Target, a DUF4304 domain-containing protein from Chitinophagaceae: MGLSIHYSGYILKKEMLDSLIEEVSDVAKTLGWTTHSFNDKNIKGVSFAPEKSEPVFLTFNPEGRMLSPFNIMCKDIYDNVQLDKDLLFTASTKTQFAGMEAHIAIIDFLKHLSKKYLKEFTLSDEGYYWETGDKKILMKQFSRYEVAMDIFSEAITDLSAVPGETVASLSERLERLLREKFGGGENGKSSY

Starting minibinder: MDEFFKEFLKRYYEAAEEVLKLAEIFTDPEEVDEFLDKPAELLRKYGSRRQELYFLYPLRKARQ

This is the structural model for those sequences.
């Protein structure tokens, strides 16, 4: 849980994929961002990551539809959780720890790339910068999303199992502890 | 690919390890399985479906 972007789309034409990879790699090299190339039978493309950002996945299945390599590698887990098809084909990137400047750079780059290489591209920006271009709104959203995974990890670490305790008892204690640490609120949550 | 996901999911691998430590009080495999569903369910409830799935991946790998 941290401020993220969620995106989906298609490569405009399959033959443009090599050009997309080359441009992303060139821009990332200039900016000092890391990249990873994907080239196997089920997924092809590139990811890029500013420092402290999760990778942005510009990766596509053989039909030209965008999806993250994680969704392919973990399909059986997704099937067991009864994942919505839209979530299966939605890639996500957490920018919380990379900061506002990296988030802006990612959005500006994705606006350019989507116009040049993609079709049916949609992006849901939890910082609302994709939608508004407003840095003040983005700054406010960064302050809202700050610590959710830290809260979950803290609760697990703070909990001590009691010998002989039942599954129900331990589960109830964990849920109570989480409810207290989250304050019962759902602000800053994402359906992704 | 596994090393890429290990770095990507580092926080979730750490949480899965801690949850497995809590489960050590249960010696019956059925009780272990029953308990391990709950942290994932709670992460979905207070977090997101994406975070639930990111947690389930390392949890499953650690049990193999």
């Amino acid at each position: 849980m941290g401020l993220s972007i969620h995106y989906s789309g298609y490569i405009l034409k399959k033959e443009m994929l090599d050009s997309l990879i080359e441009e992303v790699s060139d821009v990332a090299k200039t900016l000092g961002w890391t990249t990873h190339s994907f080239n196997d039978k089920n997924i092809k493309g590139v990811s890029f990551a500013p420092e402290k950002s999760e990778p942005v996945f510009l990766t596509f299945n053989p039909e030209g539809r965008m999806l993250s390599p994680f969704n392919i590698m973990c399909k059986d887990i997704y099937d067991n959780v009864q994942l919505d098809k839209d979530l299966l084909f939605t890639a996500s990137t957490k920018t919380q720890f990379a900061g506002m400047e990296a988030h802006i750079a990612i959005i500006d780059f994705l606006k350019h790339l989507s116009k040049k290489y993609l079709k049916e591209f949609t992006l849901s920006d939890e910082g609302y910068y994709w939608e508004t271009g407003d840095k003040k709104i983005l700054m406010k959203q960064f302050s809202r999303y700050e610590v959710a995974m830290d809260i979950f990890s803290e609760a697990i670490t703070d909990l001590s199992a009691v010998p002989g305790e039942t599954v129900a008892s331990l589960s109830e204690r964990l849920e109570r502890l989480l409810r207290e640490k989250f304050g019962g609120g759902e602000n800053g949550k994402s359906s992704y | 690919m596994d090393e890429f996901f290990k770095e990507f999911l580092k926080r979730y691998y750490e949480a899965a390890e801690e949850v497995l430590k809590l489960a050590e009080i249960f010696t019956d495999p059925e009780e272990v399985d029953e308990f391990l569903d709950k942290p994932a369910e709670l992460l979905r409830k207070y977090g997101s479906r994406r975070q639930e799935l990111y947690f389930l991946y390392p949890l499953r790998k650690a049990r193999q």

The site is broad and largely hydrophobic. Binder helix 1 runs from target F38, P55 and F57 past M149 to A161. The following loop and helix 2 cover the target's V167 to F182 stretch, while helix 3 lies against target F70, I77 and Y78. All structures here are modeled, so every effect on binding is a prediction rather than a measurement. Each variant is built on, and compared with, the best design so far, called the parent. Swaps are always in the binder.

## Variant 1

Q: Binder L53, in helix 3, rests against target Y78 and L83. Should L53→V be avoided?

A: No, it boosts predicted binding and is carried forward. V53 keeps target Y78 and trades L83 for C74 and I77. The shorter, branched side chain probably fits more closely against this target helix.

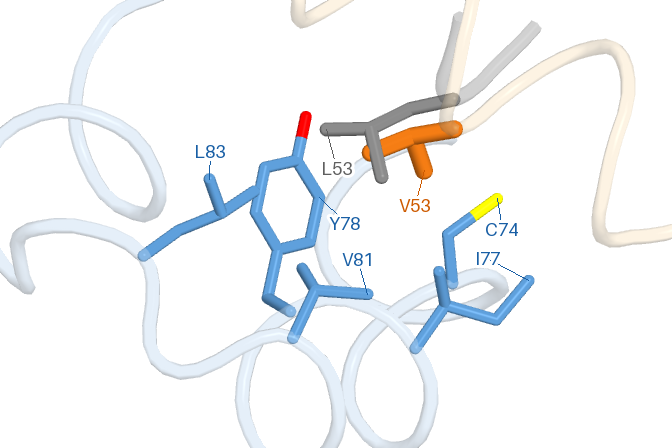
L53→V beside target C74, I77, Y78, V81 and L83, with the old side chain gray, the new one orange and the target blue. The close-ups each come from a single predicted structure, whose polar contacts are dashed; only those that persist from model to model count as bonds in the text.

## Variant 2

Q: Binder L9, in helix 1, grazes target M73, and P39, in helix 2, contacts target F152 and L174. How does L9→F with P39→A compare with the parent?

A: It outperforms the parent in predicted affinity, and both swaps stay. F9 reaches target C74, while A39 only brushes the proline's partners. The ring may fill spare room, and alanine may steady the helix, but their contributions cannot be separated.

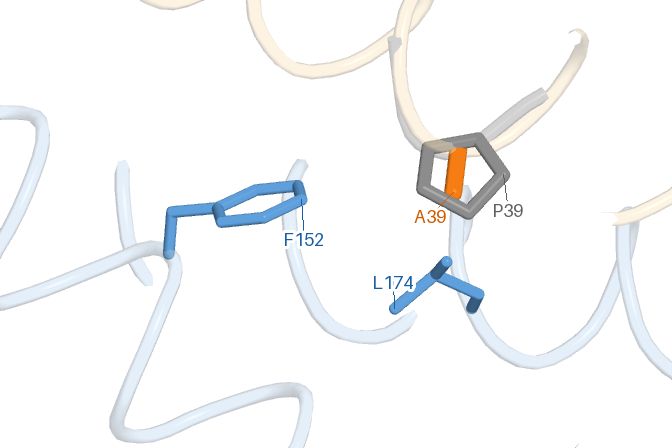
P39→A beside target F152 and L174.

## Variant 3

Q: Binder loop residue F26 sits on target T166, V167 and L170, and K45, in helix 2, forms a salt bridge with target E175. Does F26→T with K45→L increase binding, decrease it or leave it unchanged?

A: Predicted binding decreases sharply, and the parent stays. No reliable pose emerges. Losing a large hydrophobic side chain, a charge pair or both could be responsible.

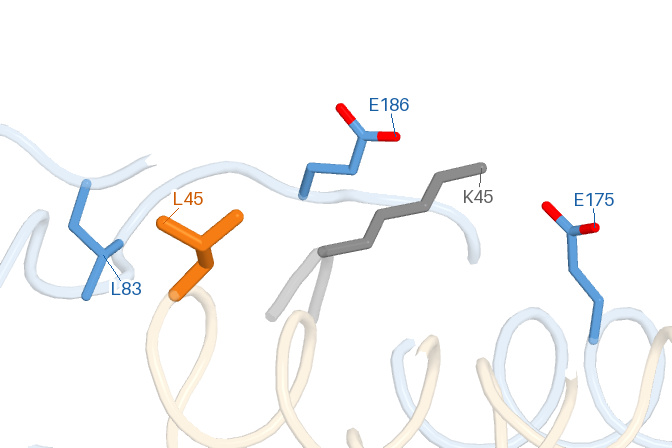
K45→L, overlaid on the parent's pose, with target L83, E175 and E186.

## Variant 4

Q: Binder F55, in helix 3, leans on target F152. Should F55→L be avoided?

A: Not necessarily; it is predicted to be about neutral, and the parent keeps F55. Leucine still meets target F152, suggesting that this contact does not require an aromatic ring.

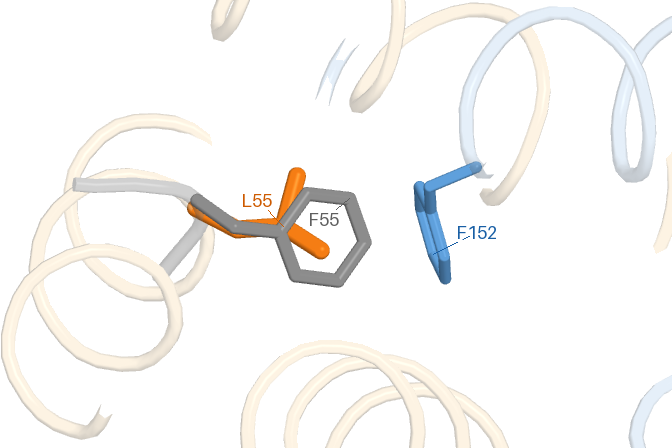
F55→L beside target F152.

## Variant 5

Q: In binder helix 1, F4 touches target P55 and F70, and F8 also touches F70. How does F4→Y with F8→A measure up to the parent?

A: It beats the parent in modeled affinity, and both swaps are kept. Y4 settles among target H36, F38, P55 and F57 and hydrogen-bonds to S47, while A8 touches P55. Binder F5 gains target F38 and F57, and binder F9 gains target E54. Tyrosine suits a hydrophobic patch with a polar partner, and alanine may make room for the rearrangement, though neither is tested alone.

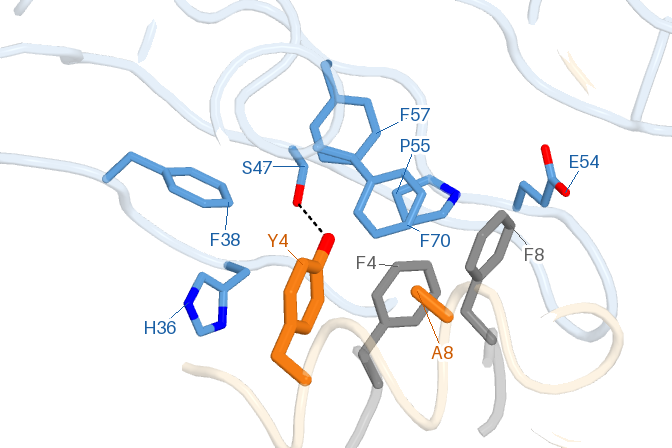
F4→Y and F8→A among target H36, F38, S47, E54, P55, F57 and F70.

## Variant 6

Q: Binder Y54, in helix 3, lies on target F70 and C74 and hydrogen-bonds to N71. Classify the effect of Y54→K on binding.

A: Decreased, by prediction, so Y54 stays. Lysine keeps target F70 and forms a salt bridge with target E54, but loses C74 and the bond to N71. The new charge pair apparently does not repay the loss of the ring and its hydroxyl.

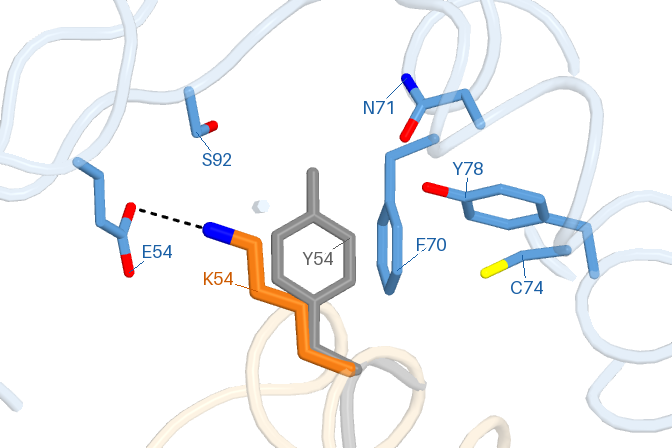
Y54→K with target E54, F70, N71, C74, Y78 and S92.

## Variant 7

Q: In binder helix 1, R11 contacts target F97 and pairs with D150, and I25 touches target A161. Binder F26 covers target T166, V167 and L170, and Y54 meets target F70, N71 and C74. Should R11→L, I25→N, F26→Y and Y54→M together be avoided?

A: Yes, predicted binding drops steeply, and the set is discarded. The model cannot place the binder with confidence. The swaps remove a salt bridge and a hydrogen bond and add polarity near a hydrophobic patch, so no single cause stands out.

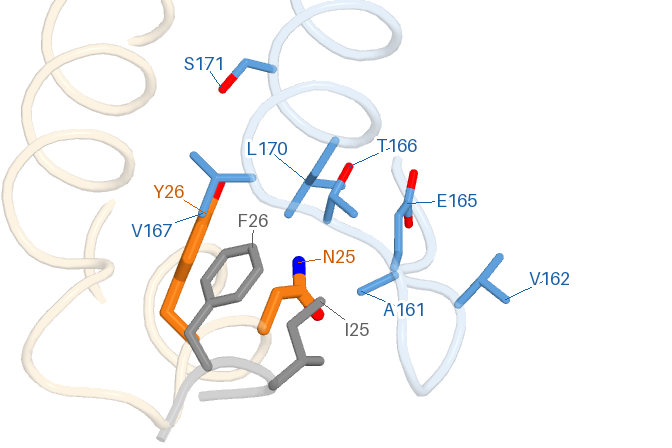
F26→Y and I25→N, overlaid on the parent's pose, with target A161, V162, E165, T166, V167, L170 and S171.

## Variant 8

Q: Binder R11 touches target F97 and pairs with D150, while P58, in helix 3, has no lasting target contact. Where does R11→P with P58→A stand against the parent?

A: It matches the parent closely in predicted affinity and is not adopted. P11 merely skims target M149 and S153, and A58 stays clear of the target. The salt bridge seems dispensable here, although removing one helical proline may offset the cost of adding another.

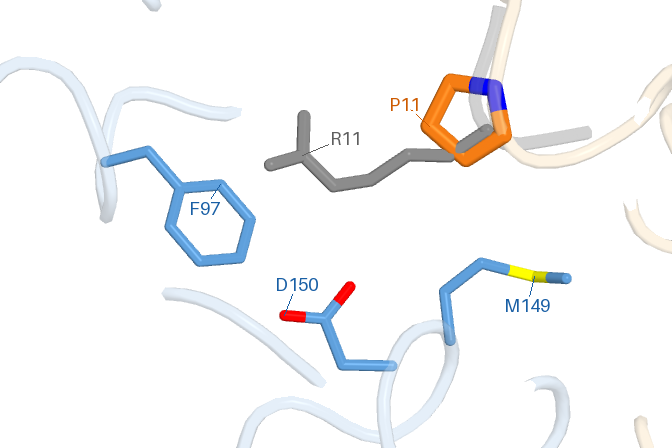
R11→P near target F97, M149 and D150.

## Variant 9

Q: Binder R60, in helix 3, rests on target I77. Does R60→K raise binding, lower it or leave it unchanged?

A: Predicted binding is essentially unchanged, and the parent stands. K60 gives up target I77 and only grazes D76, so this contact probably contributes little.

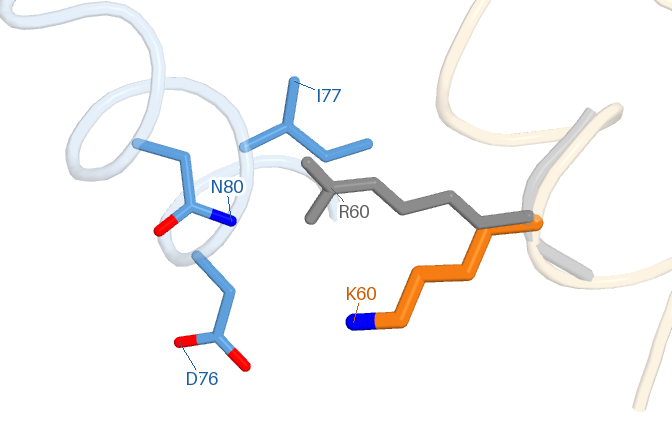
R60→K near target D76, I77 and N80.

## Variant 10

Q: In binder helix 1, F5 nestles among target F38, F57, P69, F70 and M73, A8 touches target P55, and E18 brushes target I156 and T157. Binder F26 sits on target T166, V167 and L170. Should F5→R, A8→S, E18→N and F26→M together be avoided?

A: Yes, modeled binding falls drastically, and none is kept. No dependable pose is found. Putting arginine into the hydrophobic cluster around binder F5 is a plausible cause, but the other swaps may share the blame.

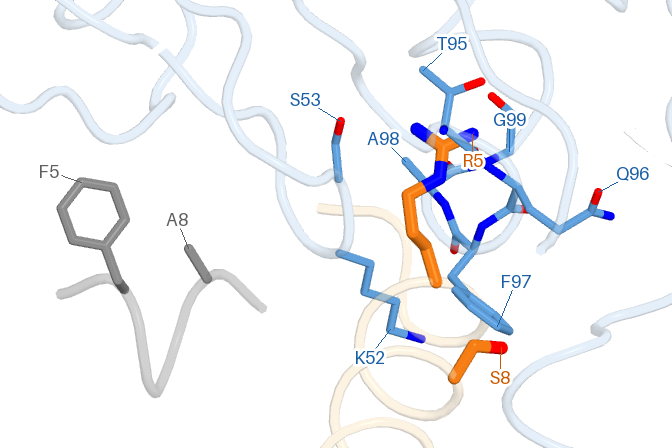
F5→R and A8→S, overlaid on the parent's pose, with target K52, S53 and T95 through G99.

## Variant 11

Q: Binder Y4 fills the target's H36, F38, P55 and F57 patch and bonds to S47. Binder Y12, also in helix 1, touches target M149, E18 skims target I156 and T157, and F26 covers target T166, V167 and L170. How does the variant with Y4→D, Y12→W, E18→N and F26→R compare with the parent?

A: It falls far short in predicted affinity and is dropped. Its placement is too uncertain to read contacts from. Charges replace aromatic rings at binder positions 4 and 26, which probably suits neither patch.

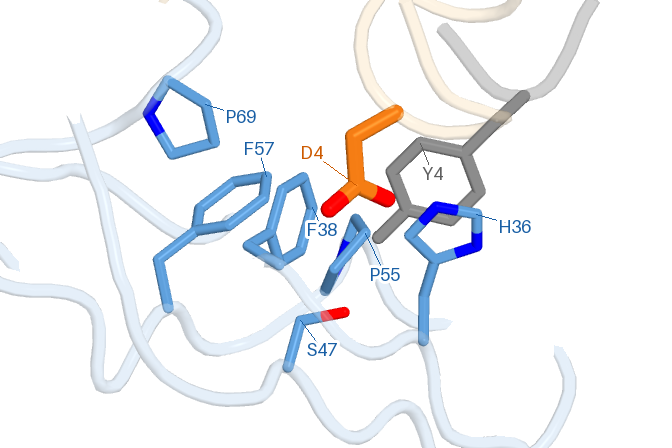
Y4→D, overlaid on the parent's pose, with target H36, F38, S47, P55, F57 and P69.

## Variant 12

Q: Binder Q51, in helix 3, touches target M1 and hydrogen-bonds to its backbone. Classify the effect of Q51→D.

A: About unchanged in the prediction, so Q51 remains. Aspartate keeps a hydrogen bond to that backbone and now touches target M149. Preserving the bond may be why the swap is tolerated.

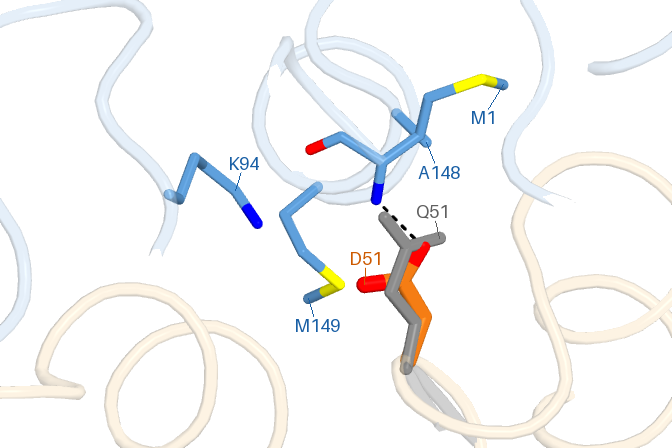
Q51→D near target M1, K94, A148 and M149.

## Variant 13

Q: In binder helix 2, K38 touches target S171 and pairs with E175, and Y46 lies on target L178, R179 and F182. In helix 3, L59 has no persistent target contact, and R60 meets target I77. Should K38→R, Y46→F, L59→A and R60→K together be avoided?

A: No, predicted binding improves, and all four are carried forward. R38 keeps target S171 but loses the salt bridge. F46 and K60 retain their predecessors' partners, A59 stays off the target, and binder F35 trades target L174 for V167. These contacts do not explain the gain. R60→K is neutral alone, which points tentatively to the other swaps or to the combination.

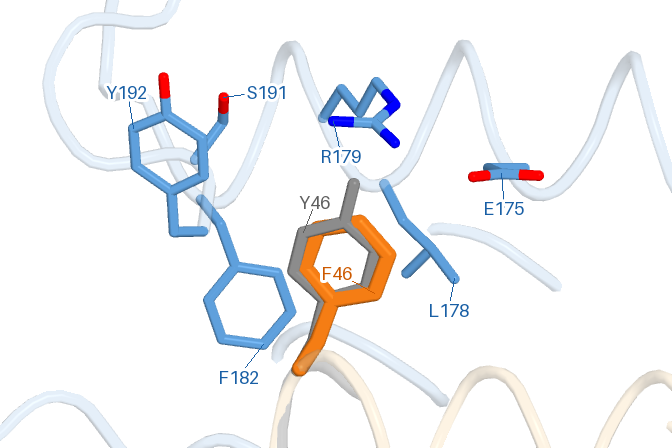
Y46→F among target E175, L178, R179, F182, S191 and Y192.

## Variant 14

Q: Binder Y4 contacts target H36, F38, P55, F57 and S47, and binder F55 touches target F152. How does Y4→I with F55→Q fare against the parent?

A: It trails far behind in computed affinity and is set aside. No convincing pose forms. Isoleucine lacks tyrosine's reach and hydroxyl, while glutamine is polar, unlike the leucine tolerated at position 55. Either could matter.

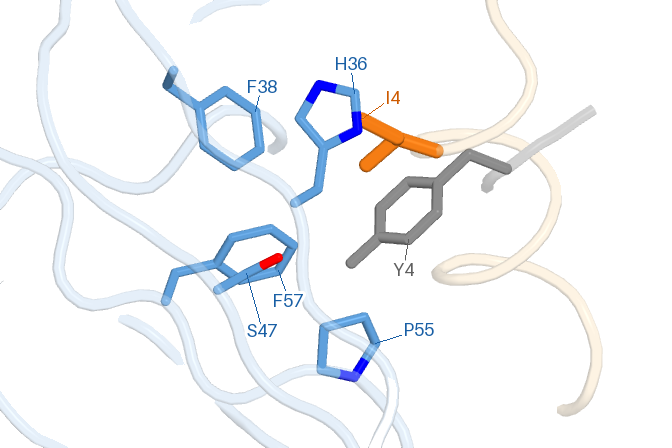
Y4→I with target H36, F38, S47, P55 and F57.

## Variant 15

Q: Binder F26 rests on target T166, V167 and L170. Binder R50, in helix 3, touches target M1, L87 and S92 and hydrogen-bonds to S92 and the T90 backbone. Is binding increased, decreased or unchanged by F26→M with R50→K?

A: Greatly decreased, as modeled, so the parent is retained. M26 holds only target L170. K50 hydrogen-bonds to target N71, Y78 and the backbones of L87 and T90, but leaves M1 and S92. Those bonds evidently do not rescue the design, perhaps because the loop loses so much packing, though lysine may carry its own cost.

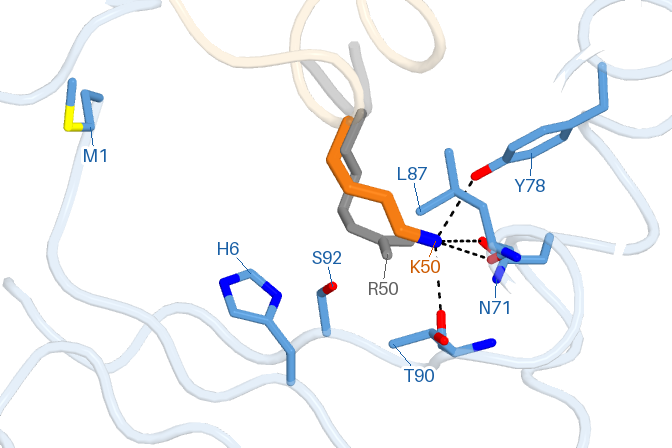
R50→K with target M1, H6, N71, Y78, L87, T90 and S92.

## Variant 16

Q: Binder Y12 leans on target M149, and L56, in helix 3, on target I77. Should Y12→H with L56→F be avoided?

A: Yes, expected binding drops heavily, and neither is kept. H12 only brushes target E54, K94 and M149, and F56 makes no stable contact. Binder V19 also loses target F152, and Y54 loses its bond to target N71. One or both swaps may disturb how the helices sit.

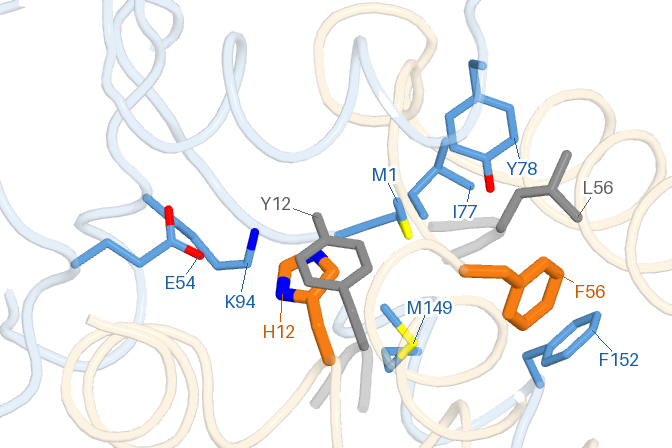
Y12→H and L56→F with target M1, E54, I77, Y78, K94, M149 and F152.

## Variant 17

Q: Binder Y4 occupies the target's H36, F38, P55 and F57 patch and bonds to S47, while binder E18 grazes target I156 and T157. How does Y4→K with E18→T compare with the parent?

A: It falls well short, with a large loss of predicted affinity, and is not adopted. T18 settles on target I156, but K4 has no lasting contact. Binder A8 loses target P55, and F9 loses target F57. Without tyrosine, this end of helix 1 probably loses its hold.

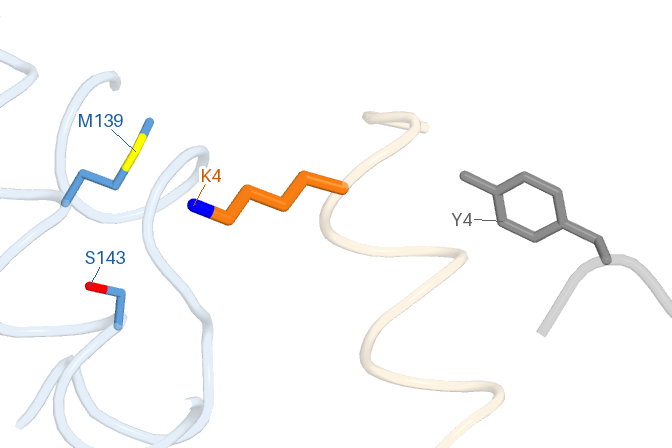
Y4→K, with the parent overlaid on the new pose, beside target M139 and S143.

## What the target wants

The best design overall is variant 13: MDEYFKEAFKRYYEAAEEVLKLAEIFTDPEEVDEFLDRAAELLRKFGSRRQEVYFLYPAKKARQ

It is predicted to bind far better than the start, with a confidently modeled interface.

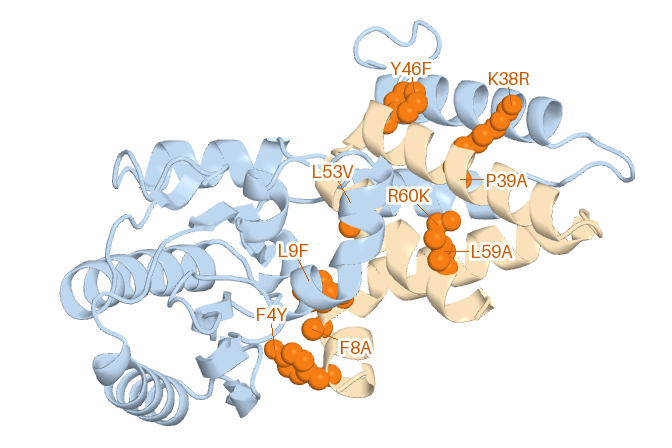
The final complex, with the target pale blue, the binder pale orange and side chains that differ from the start as orange spheres.

The predictions favor aromatic side chains at both ends of the interface. Binder Y4 covers the target's F38, P55 and F57 patch and bonds to S47, alongside F5, F9 and a small A8. Binder F26 covers target T166, V167 and L170. Every variant that replaces Y4 or F26 is predicted to bind far worse, although each also carries other swaps.

In helix 3, the models favor compact valine at binder position 53, against target C74, I77 and Y78, and tyrosine at 54, for target F70 and N71. Position 55 accepts phenylalanine or leucine against target F152. In helix 2, binder L42 and F46 supply hydrophobic cover for the target's L174 to F182 stretch. Binder Y12, R50 and L56 look worth keeping, on less direct evidence, while positions 11, 51 and 60 tolerate some change.

The predictions argue against putting charged side chains in place of the rings at binder positions 4, 5, 26 and 54, and against giving up close hydrophobic packing for an extra salt bridge.